The starting design is a nanobody set against the iron-sulfur cluster assembly protein CyaY from Burkholderiales. All structures and binding outcomes here are computed, not measured.

Target sequence: MTDLEFLNLAELLLRHVEASCDRFNDETDADIDAQRAGGMVTLSFANGSQIVLNQQKPLHEMWLAAKSGGYHFKWQEGAWTDTKGQGEMLQILSREASAQSGLSLAF

Starting nanobody: EVQLVESGGGLVQAGESLRLSCAASGSLEGFYSLGWYRQPPGKQREGVAAIIGDETILYAESVKGRFAISKANAKNTVYLQMNSLRPEDTAVYYCKVILNGQSYWGQGTQVTVSS

Predicted complex (target, then binder):
Amino acid sequence: MTDLEFLNLAELLLRHVEASCDRFNDETDADIDAQRAGGMVTLSFANGSQIVLNQQKPLHEMWLAAKSGGYHFKWQEGAWTDTKGQGEMLQILSREASAQSGLSLAF
Amino acid sequence: EVQLVESGGGLVQAGESLRLSCAASGSLEGFYSLGWYRQPPGKQREGVAAIIGDETILYAESVKGRFAISKANAKNTVYLQMNSLRPEDTAVYYCKVILNGQSYWGQGTQVTVSS
């Protein structure tokens, strides 16, 4: 994987997350503030907690920091897969965002 | 919940073509990833082709120029056109979809290429 391939895939992921939050805000009472800064998205929830997604270009990894802890992902089989085998990024993000919002959210 | 059913596999001679289909039980609108993966005999499963975010198409180096992934949104179906098949393309081919925070796999279809 080249740096350009990584950055393109990372951008597609961050756009998907932002679009999902817009959909949640339209369809539910989630009221998630998604703020983008380059290769980073910060999700802020009504209870004051956050989830941060950011790219780690030197490692070709996407990182996720949630209330429950931090996760590192590599691109594998069409998905960002946890380096410790805990699942795929959108599954973990959906679980963590649901816990921090008190709603059922599916990215 | 989405169910995926692959079809179009079979036994063919080297140099021939096959078209695989993956029919989804529901809409694929809003998908993150649609792709084809294969497991050759005695090897780990590997990526063949994928559509990411409806903007980017990826191919394994071994299939570039011979295989083409596509989708038909009205039919909720993903296709893999496989041309100039080789014995090393012999594998079980799986469809994978990531939609609404979940990954779905088909049960696989066997492709066997004889010389």

Numbering is sequential along each chain, not by an antibody scheme. The binder's Tyr32, in CDR1, sits against the target's Leu13, His16, Trp75 and Leu90, with CDR2 covering neighboring hydrophobic surface. Framework residues and CDR3 meet the target's Glu77–Gly78 loop and Glu88. Each round makes substitutions in the incumbent, the best binder so far.

## Round 1

True or false: Asn100Gly would boost predicted affinity. Asn100, in CDR3, grazes the target's Arg23, Ala106 and Phe107.

Prediction: True, affinity rises, and this becomes the incumbent. The binder's Gly101 gains a backbone hydrogen bond to the target's Gln91, perhaps because glycine at 100 lets the loop bend more freely.

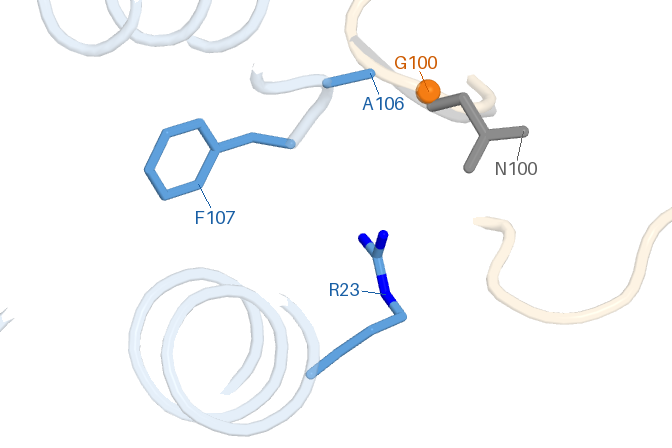
Asn100Gly near the target's Arg23, Ala106 and Phe107, with old side chains gray, new ones orange and target residues blue. In every panel, a dashed line is a polar contact in that particular model; only those that persist from model to model count as bonds in the text.

## Round 2

Does modelled binding survive Tyr32Phe + Leu58Ile + Gly100Arg intact? Besides packing, Tyr32 hydrogen-bonds to the target's Trp80. Leu58 (CDR2) brushes the target's Leu9 and Trp75, and Gly100 its Ala106 and Phe107.

Prediction: Yes, and it improves, so all three carry forward. Phe32 keeps the packing without the hydrogen bond, Arg100 approaches the target's like-charged Arg23, and the backbone bond to its Gln91 disappears. These contacts do not explain the gain.

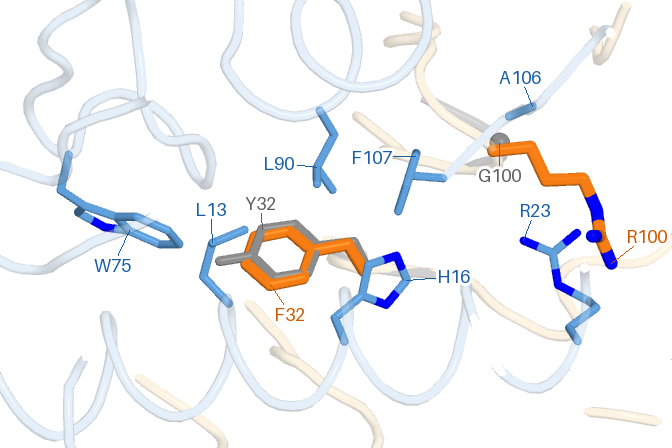
Tyr32Phe and Gly100Arg with the target's Leu13, His16, Arg23, Trp75 and Leu90.

## Round 3

Is Ile52Val expected to bind better or worse than the incumbent? Ile52, in CDR2, rests on the target's Leu12 and Trp75.

Prediction: Neither, it is about the same, and Ile52 stays. Valine reaches both partners, so the extra carbon seems dispensable.

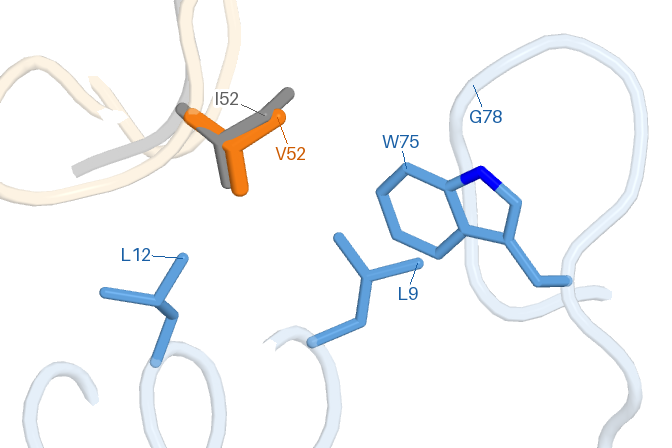
Ile52Val beside the target's Leu9, Leu12 and Trp75.

## Round 4

Does Gly30Ser + Phe32Leu + Gly101Ser hold the target more tightly in the model? Gly30 (CDR1) skims the target's His16, Phe32 fills its hydrophobic patch, and Gly101 (CDR3) lies lightly against its Leu90, Gln91 and Ser94.

Prediction: Seemingly not; the grip loosens greatly, and no reliable pose emerges. Losing the ring or either flexible glycine could be responsible.

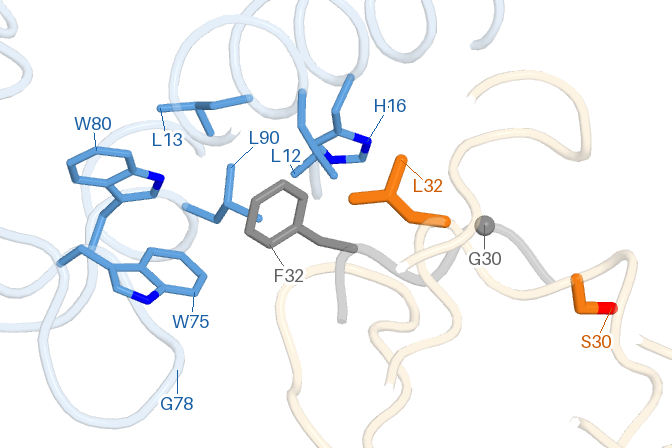
Phe32Leu and Gly30Ser near the target's Leu13, His16, Trp75 and Leu90.

## Round 5

True or false: Phe32Val would raise computed affinity. Phe32 contacts the target's Leu13, His16, Trp75 and Leu90.

Prediction: False; affinity falls sharply, leaving the placement uncertain. Valine is hydrophobic but probably too short to bridge these residues.

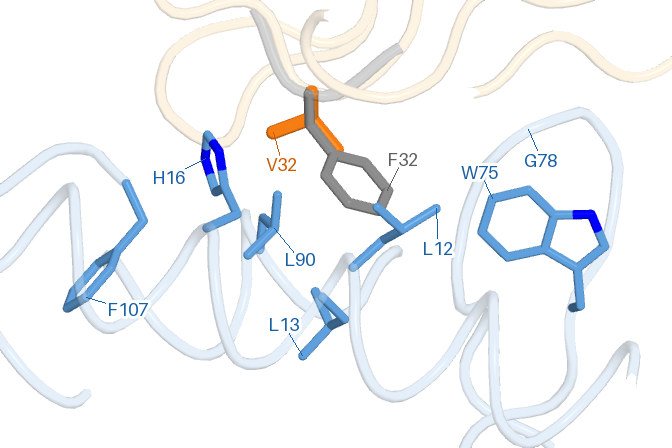
Phe32Val laid onto the earlier pose, among the target's Leu13, His16, Trp75 and Leu90.

## Round 6

Does predicted binding withstand Phe31His + Ile58Leu + Ile98Val? Phe31 (CDR1) grazes the target's His16 and Ile58 its Trp75, while Ile98 (CDR3) packs against its Ala79.

Prediction: Yes, and it strengthens, giving a new incumbent. All three new residues touch only lightly, but the binder's Phe32 now packs on the target's Trp80, and Lys96 on its Glu77. The interface may settle more snugly, though no single substitution can be credited.

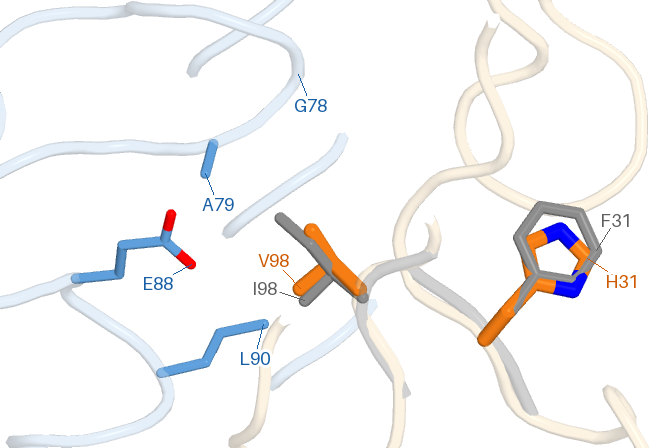
Ile98Val and Phe31His, with the target's Gly78, Ala79, Glu88 and Leu90.

## Round 7

Would Ser103Leu be predicted to bind better or worse than the incumbent? Ser103, in CDR3, hydrogen-bonds to the target's Glu88.

Prediction: Much worse. Leucine packs against that glutamate but cannot hydrogen-bond, and the binder's Lys96 loses its salt bridge to it. A greasy neighbor likely deprives the charge of its polar partners.

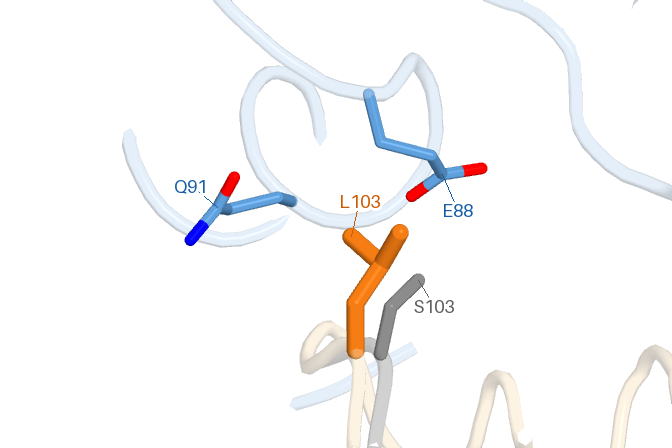
Ser103Leu beside the target's Glu88 and Gln91.

## Round 8

Does His31Phe + Ser33Thr + Gln102Val tighten the modelled grip? His31 brushes the target's His16, Ser33 (CDR1) hydrogen-bonds to its Gly78 backbone, and Gln102 (CDR3) skims its Gln91.

Prediction: Seemingly not; the grip stays similar and the incumbent stands. Threonine's hydroxyl preserves the hydrogen bond, while Phe31 remains peripheral and Val102 makes no lasting contact.

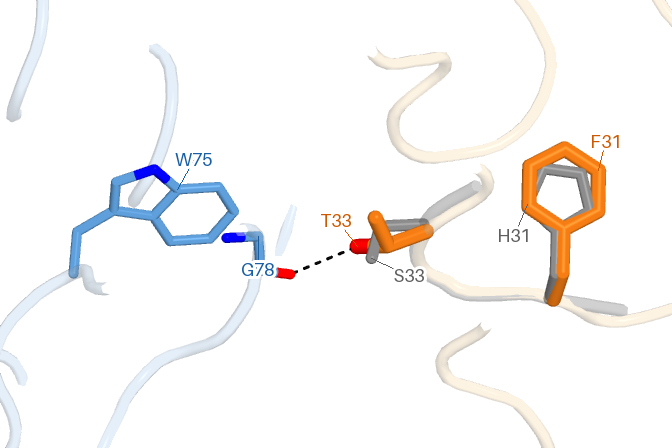
Ser33Thr and His31Phe, with the target's Trp75 and Gly78.

## Round 9

True or false: Phe32Tyr would increase predicted affinity. Phe32 now nestles among the target's Leu13, His16, Trp75, Trp80 and Leu90.

Prediction: False; affinity drops steeply. Tyrosine hydrogen-bonds to the target's Trp80 but stops packing on its Trp75, and CDR2's contacts shift. Accommodating the hydroxyl apparently costs more than the bond repays, suggesting that Tyr32Phe helped in round 2.

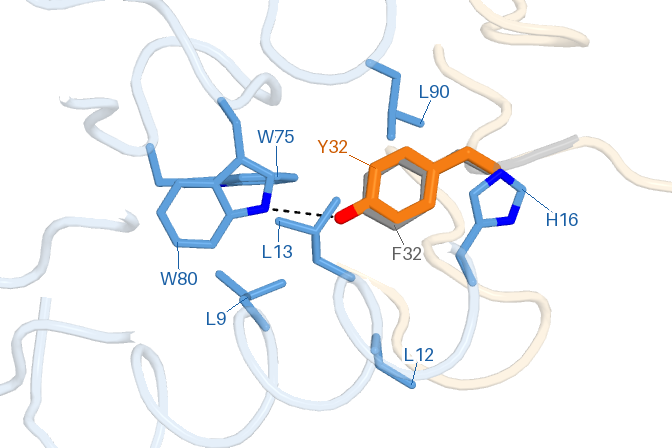
Phe32Tyr among the target's Leu13, His16, Trp75, Trp80 and Leu90.

## Round 10

Does computed binding come through His31Arg intact? His31 has only slight contact with the target's His16.

Prediction: No, it weakens severely, with no dependable pose. So light a contact explains little, but a long cation may be repelled by the target's nearby Arg15.

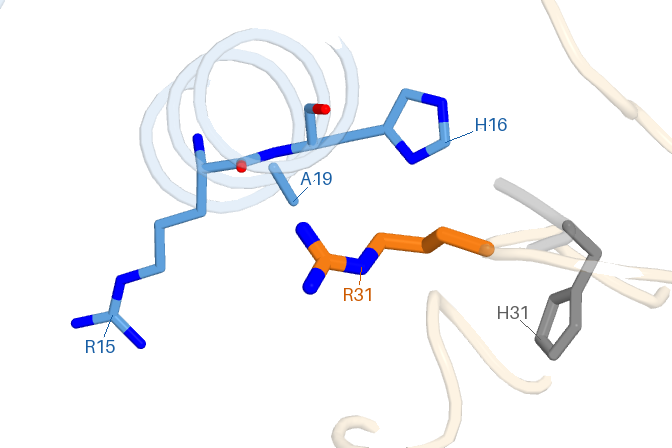
His31Arg laid onto the earlier pose, near the target's Arg15, His16 and Ala19.

## Round 11

Should we expect Phe32Leu + Ser33Ile + Gly101Leu to bind better or worse? Phe32 occupies the target's hydrophobic patch, Ser33 bonds to its Gly78, and Gly101 borders its Leu90–Ser94 stretch.

Prediction: Far worse, and the binder finds no convincing placement. A lost ring, a lost hydroxyl and added bulk could each contribute.

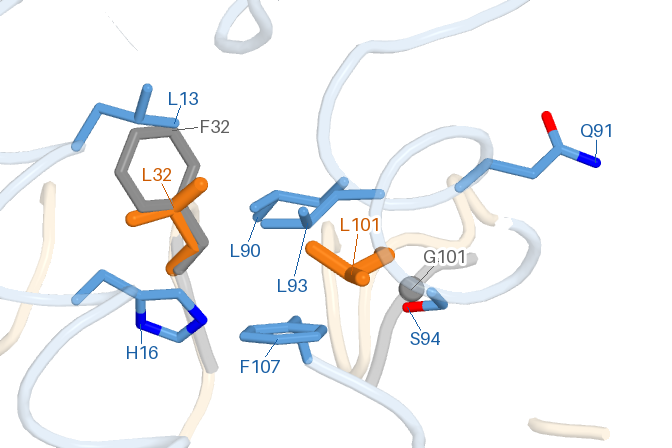
Phe32Leu and Gly101Leu laid onto the earlier pose, with the target's Leu13, His16, Leu90 and Ser94.

## Round 12

Is Val98Leu + Gly101Asp + Ser103Ala predicted to hold on more tightly? Val98 grazes the target's Ala79 and Glu88, Gly101 skims its Ser94, and Ser103 bonds to its Glu88.

Prediction: Seemingly not; the hold is much looser and the pose unresolved. Alanine cannot supply serine's hydrogen bond, though either larger residue might also crowd CDR3.

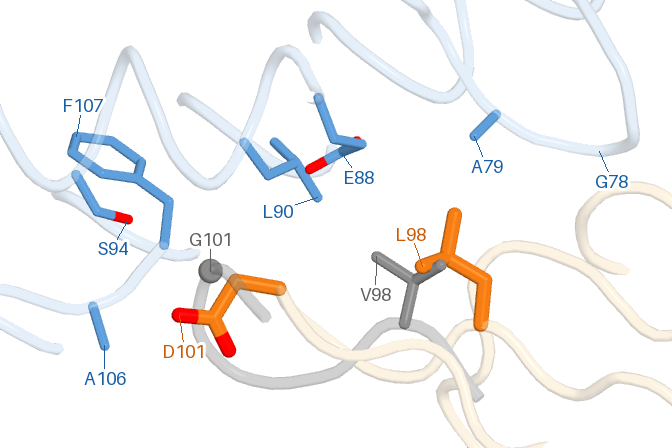
Gly101Asp and Val98Leu near the target's Ala79, Glu88, Leu90 and Ser94.

## Round 13

True or false: Phe32Ile + Arg100Lys + Gly101Arg would lift modelled affinity. Phe32 lies in the target's hydrophobic patch, Arg100 against its Arg23, and Gly101 by its Gln91.

Prediction: False; affinity plunges, without a trustworthy pose. Lysine retains the charge at 100, making the other two substitutions likelier causes.

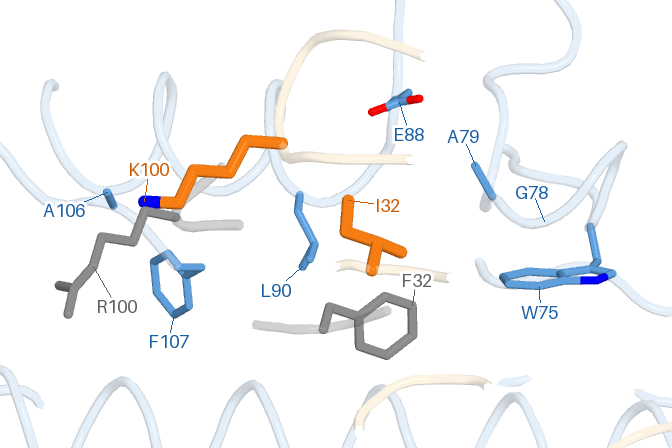
Phe32Ile and Arg100Lys with the target's Trp75, Leu90, Ala106 and Phe107.

## Round 14

Does predicted binding survive Phe32Leu + Ile52Leu + Ser103Ile? Phe32 and Ile52 share the target's Trp75, and Ser103 bonds to its Glu88.

Prediction: No, it weakens greatly, and no clear pose remains. Isoleucine at 103 may repeat the problem of round 7, compounded by the missing ring.

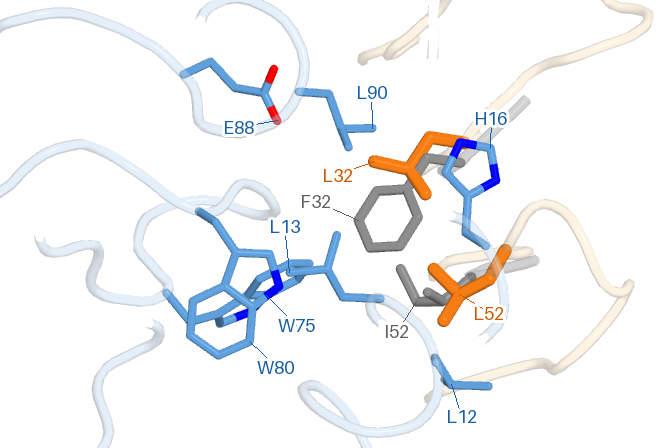
Phe32Leu and Ile52Leu near the target's Leu12, Leu13, Trp75 and Trp80.

## Round 15

Is Gly101Glu a better or worse predicted binder than the incumbent? Gly101 lightly touches the target's Leu90, Gln91, Ser94, Ala106 and Phe107.

Prediction: Far worse, with no credible placement. There may be no room for a side chain, or the loop may need glycine's backbone freedom. Either fits every replacement tried here.

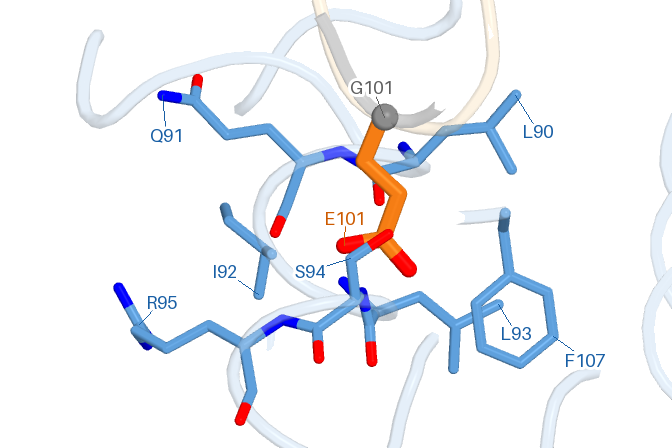
Gly101Glu laid onto the earlier pose, against the target's Leu90, Gln91, Ser94 and Phe107.

## Round 16

Does Val98Lys grip more firmly in the model? Val98 brushes the target's Gly78, Ala79, Glu88 and Leu90.

Prediction: Seemingly not; the grip slackens drastically and the pose is uncertain. Despite the nearby glutamate, lysine is probably too long and too charged for this space.

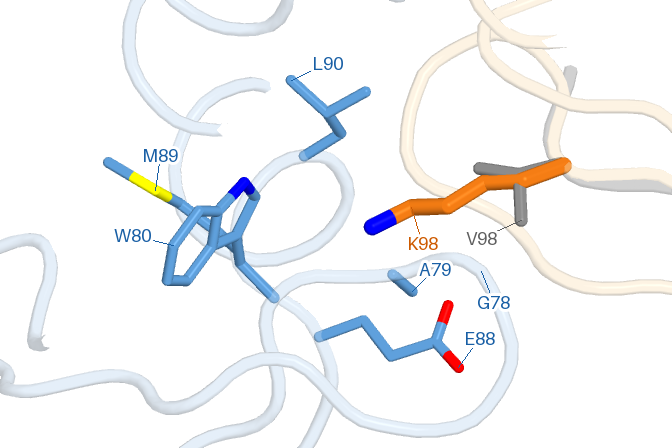
Val98Lys laid onto the earlier pose, by the target's Gly78, Ala79, Glu88 and Leu90.

## Round 17

True or false: Gly30Pro + Phe32Ile + Ser33Thr would improve computed affinity. In CDR1, Gly30 grazes the target's His16, Phe32 covers its hydrophobic patch, and Ser33 bonds to its Gly78.

Prediction: False; affinity falls heavily, with no settled pose. Thr33 was tolerated in round 8, pointing toward the lost ring or proline's rigidity.

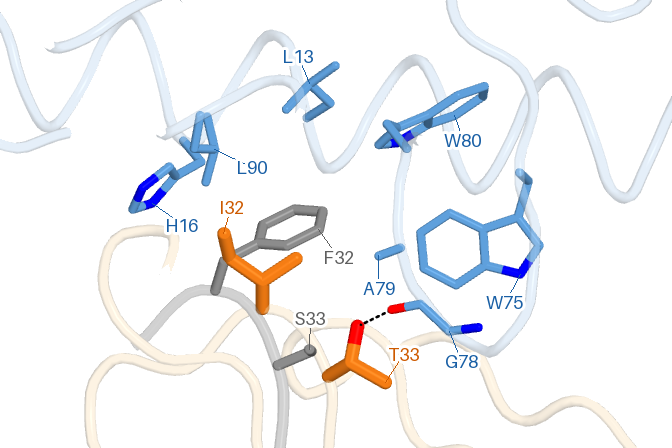
Phe32Ile and Ser33Thr near the target's Trp75, Gly78, Trp80 and Leu90.

## Round 18

Does modelled binding stay intact with Gly30His + Ile52Gln + Lys96His? Gly30 skims the target's His16, and Ile52 packs on its Leu12 and Trp75. Lys96 (CDR3) bonds to the target's Glu77 backbone and forms a salt bridge with its Glu88.

Prediction: No, it weakens markedly. His96 loses both bonds, Gln52 leaves the target's Trp75, and Ser33 releases its Gly78. New contacts, including His30 against the target's Arg23, apparently cannot compensate.

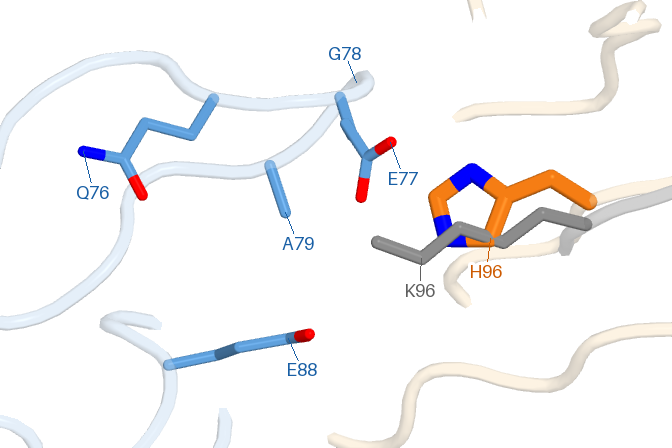
Lys96His beside the target's Glu77, Gly78 and Glu88.

## Round 19

Would Phe32Thr be expected to bind better or worse than the incumbent? Phe32 packs against the target's Leu13, His16, Trp75, Trp80 and Leu90.

Prediction: Much worse, with no reliable pose. Small, polar threonine probably leaves this hydrophobic site underfilled.

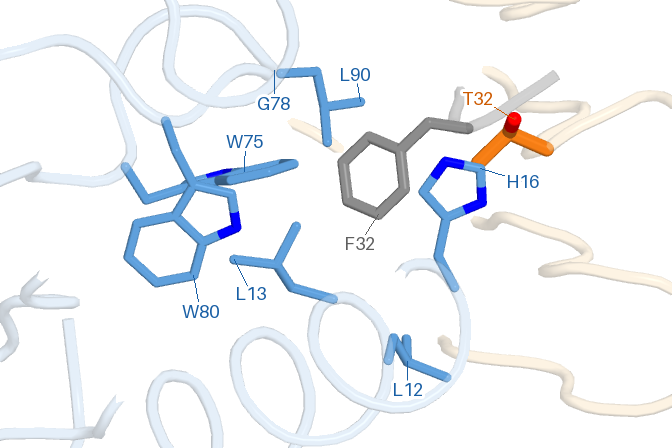
Phe32Thr among the target's Leu13, His16, Trp75, Trp80 and Leu90.

## What the target wants

The overall best is the round 6 design, carrying Phe31His + Tyr32Phe + Ile98Val + Asn100Arg relative to the start. It is predicted to bind far better, with a confidently modelled interface.

Best nanobody: EVQLVESGGGLVQAGESLRLSCAASGSLEGHFSLGWYRQPPGKQREGVAAIIGDETILYAESVKGRFAISKANAKNTVYLQMNSLRPEDTAVYYCKVVLRGQSYWGQGTQVTVSS

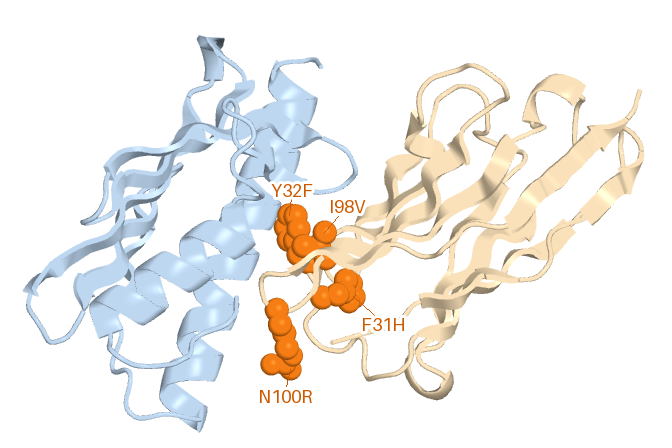
The final complex, target pale blue and binder pale orange, with side chains that differ from the start as orange spheres.

The predictions favor phenylalanine at binder position 32, filling the target's hydrophobic patch, with isoleucine or valine at 52 against its Leu12 and Trp75. They favor polar partners nearby: a small hydroxyl side chain at 33 for the target's Gly78 backbone, and Lys96 and Ser103 for its Glu88. The framework's Tyr37, Arg45 and Trp105 surround the target's Glu77 but were never varied.

Lightly touching binder positions matter too: the predictions favor glycine at 101, valine or isoleucine at 98, and histidine or phenylalanine at 31. They argue against shrinking Phe32 or adding a hydroxyl to it, placing a bulky hydrophobe at 103, and putting long charged side chains at 31, 98 or 101.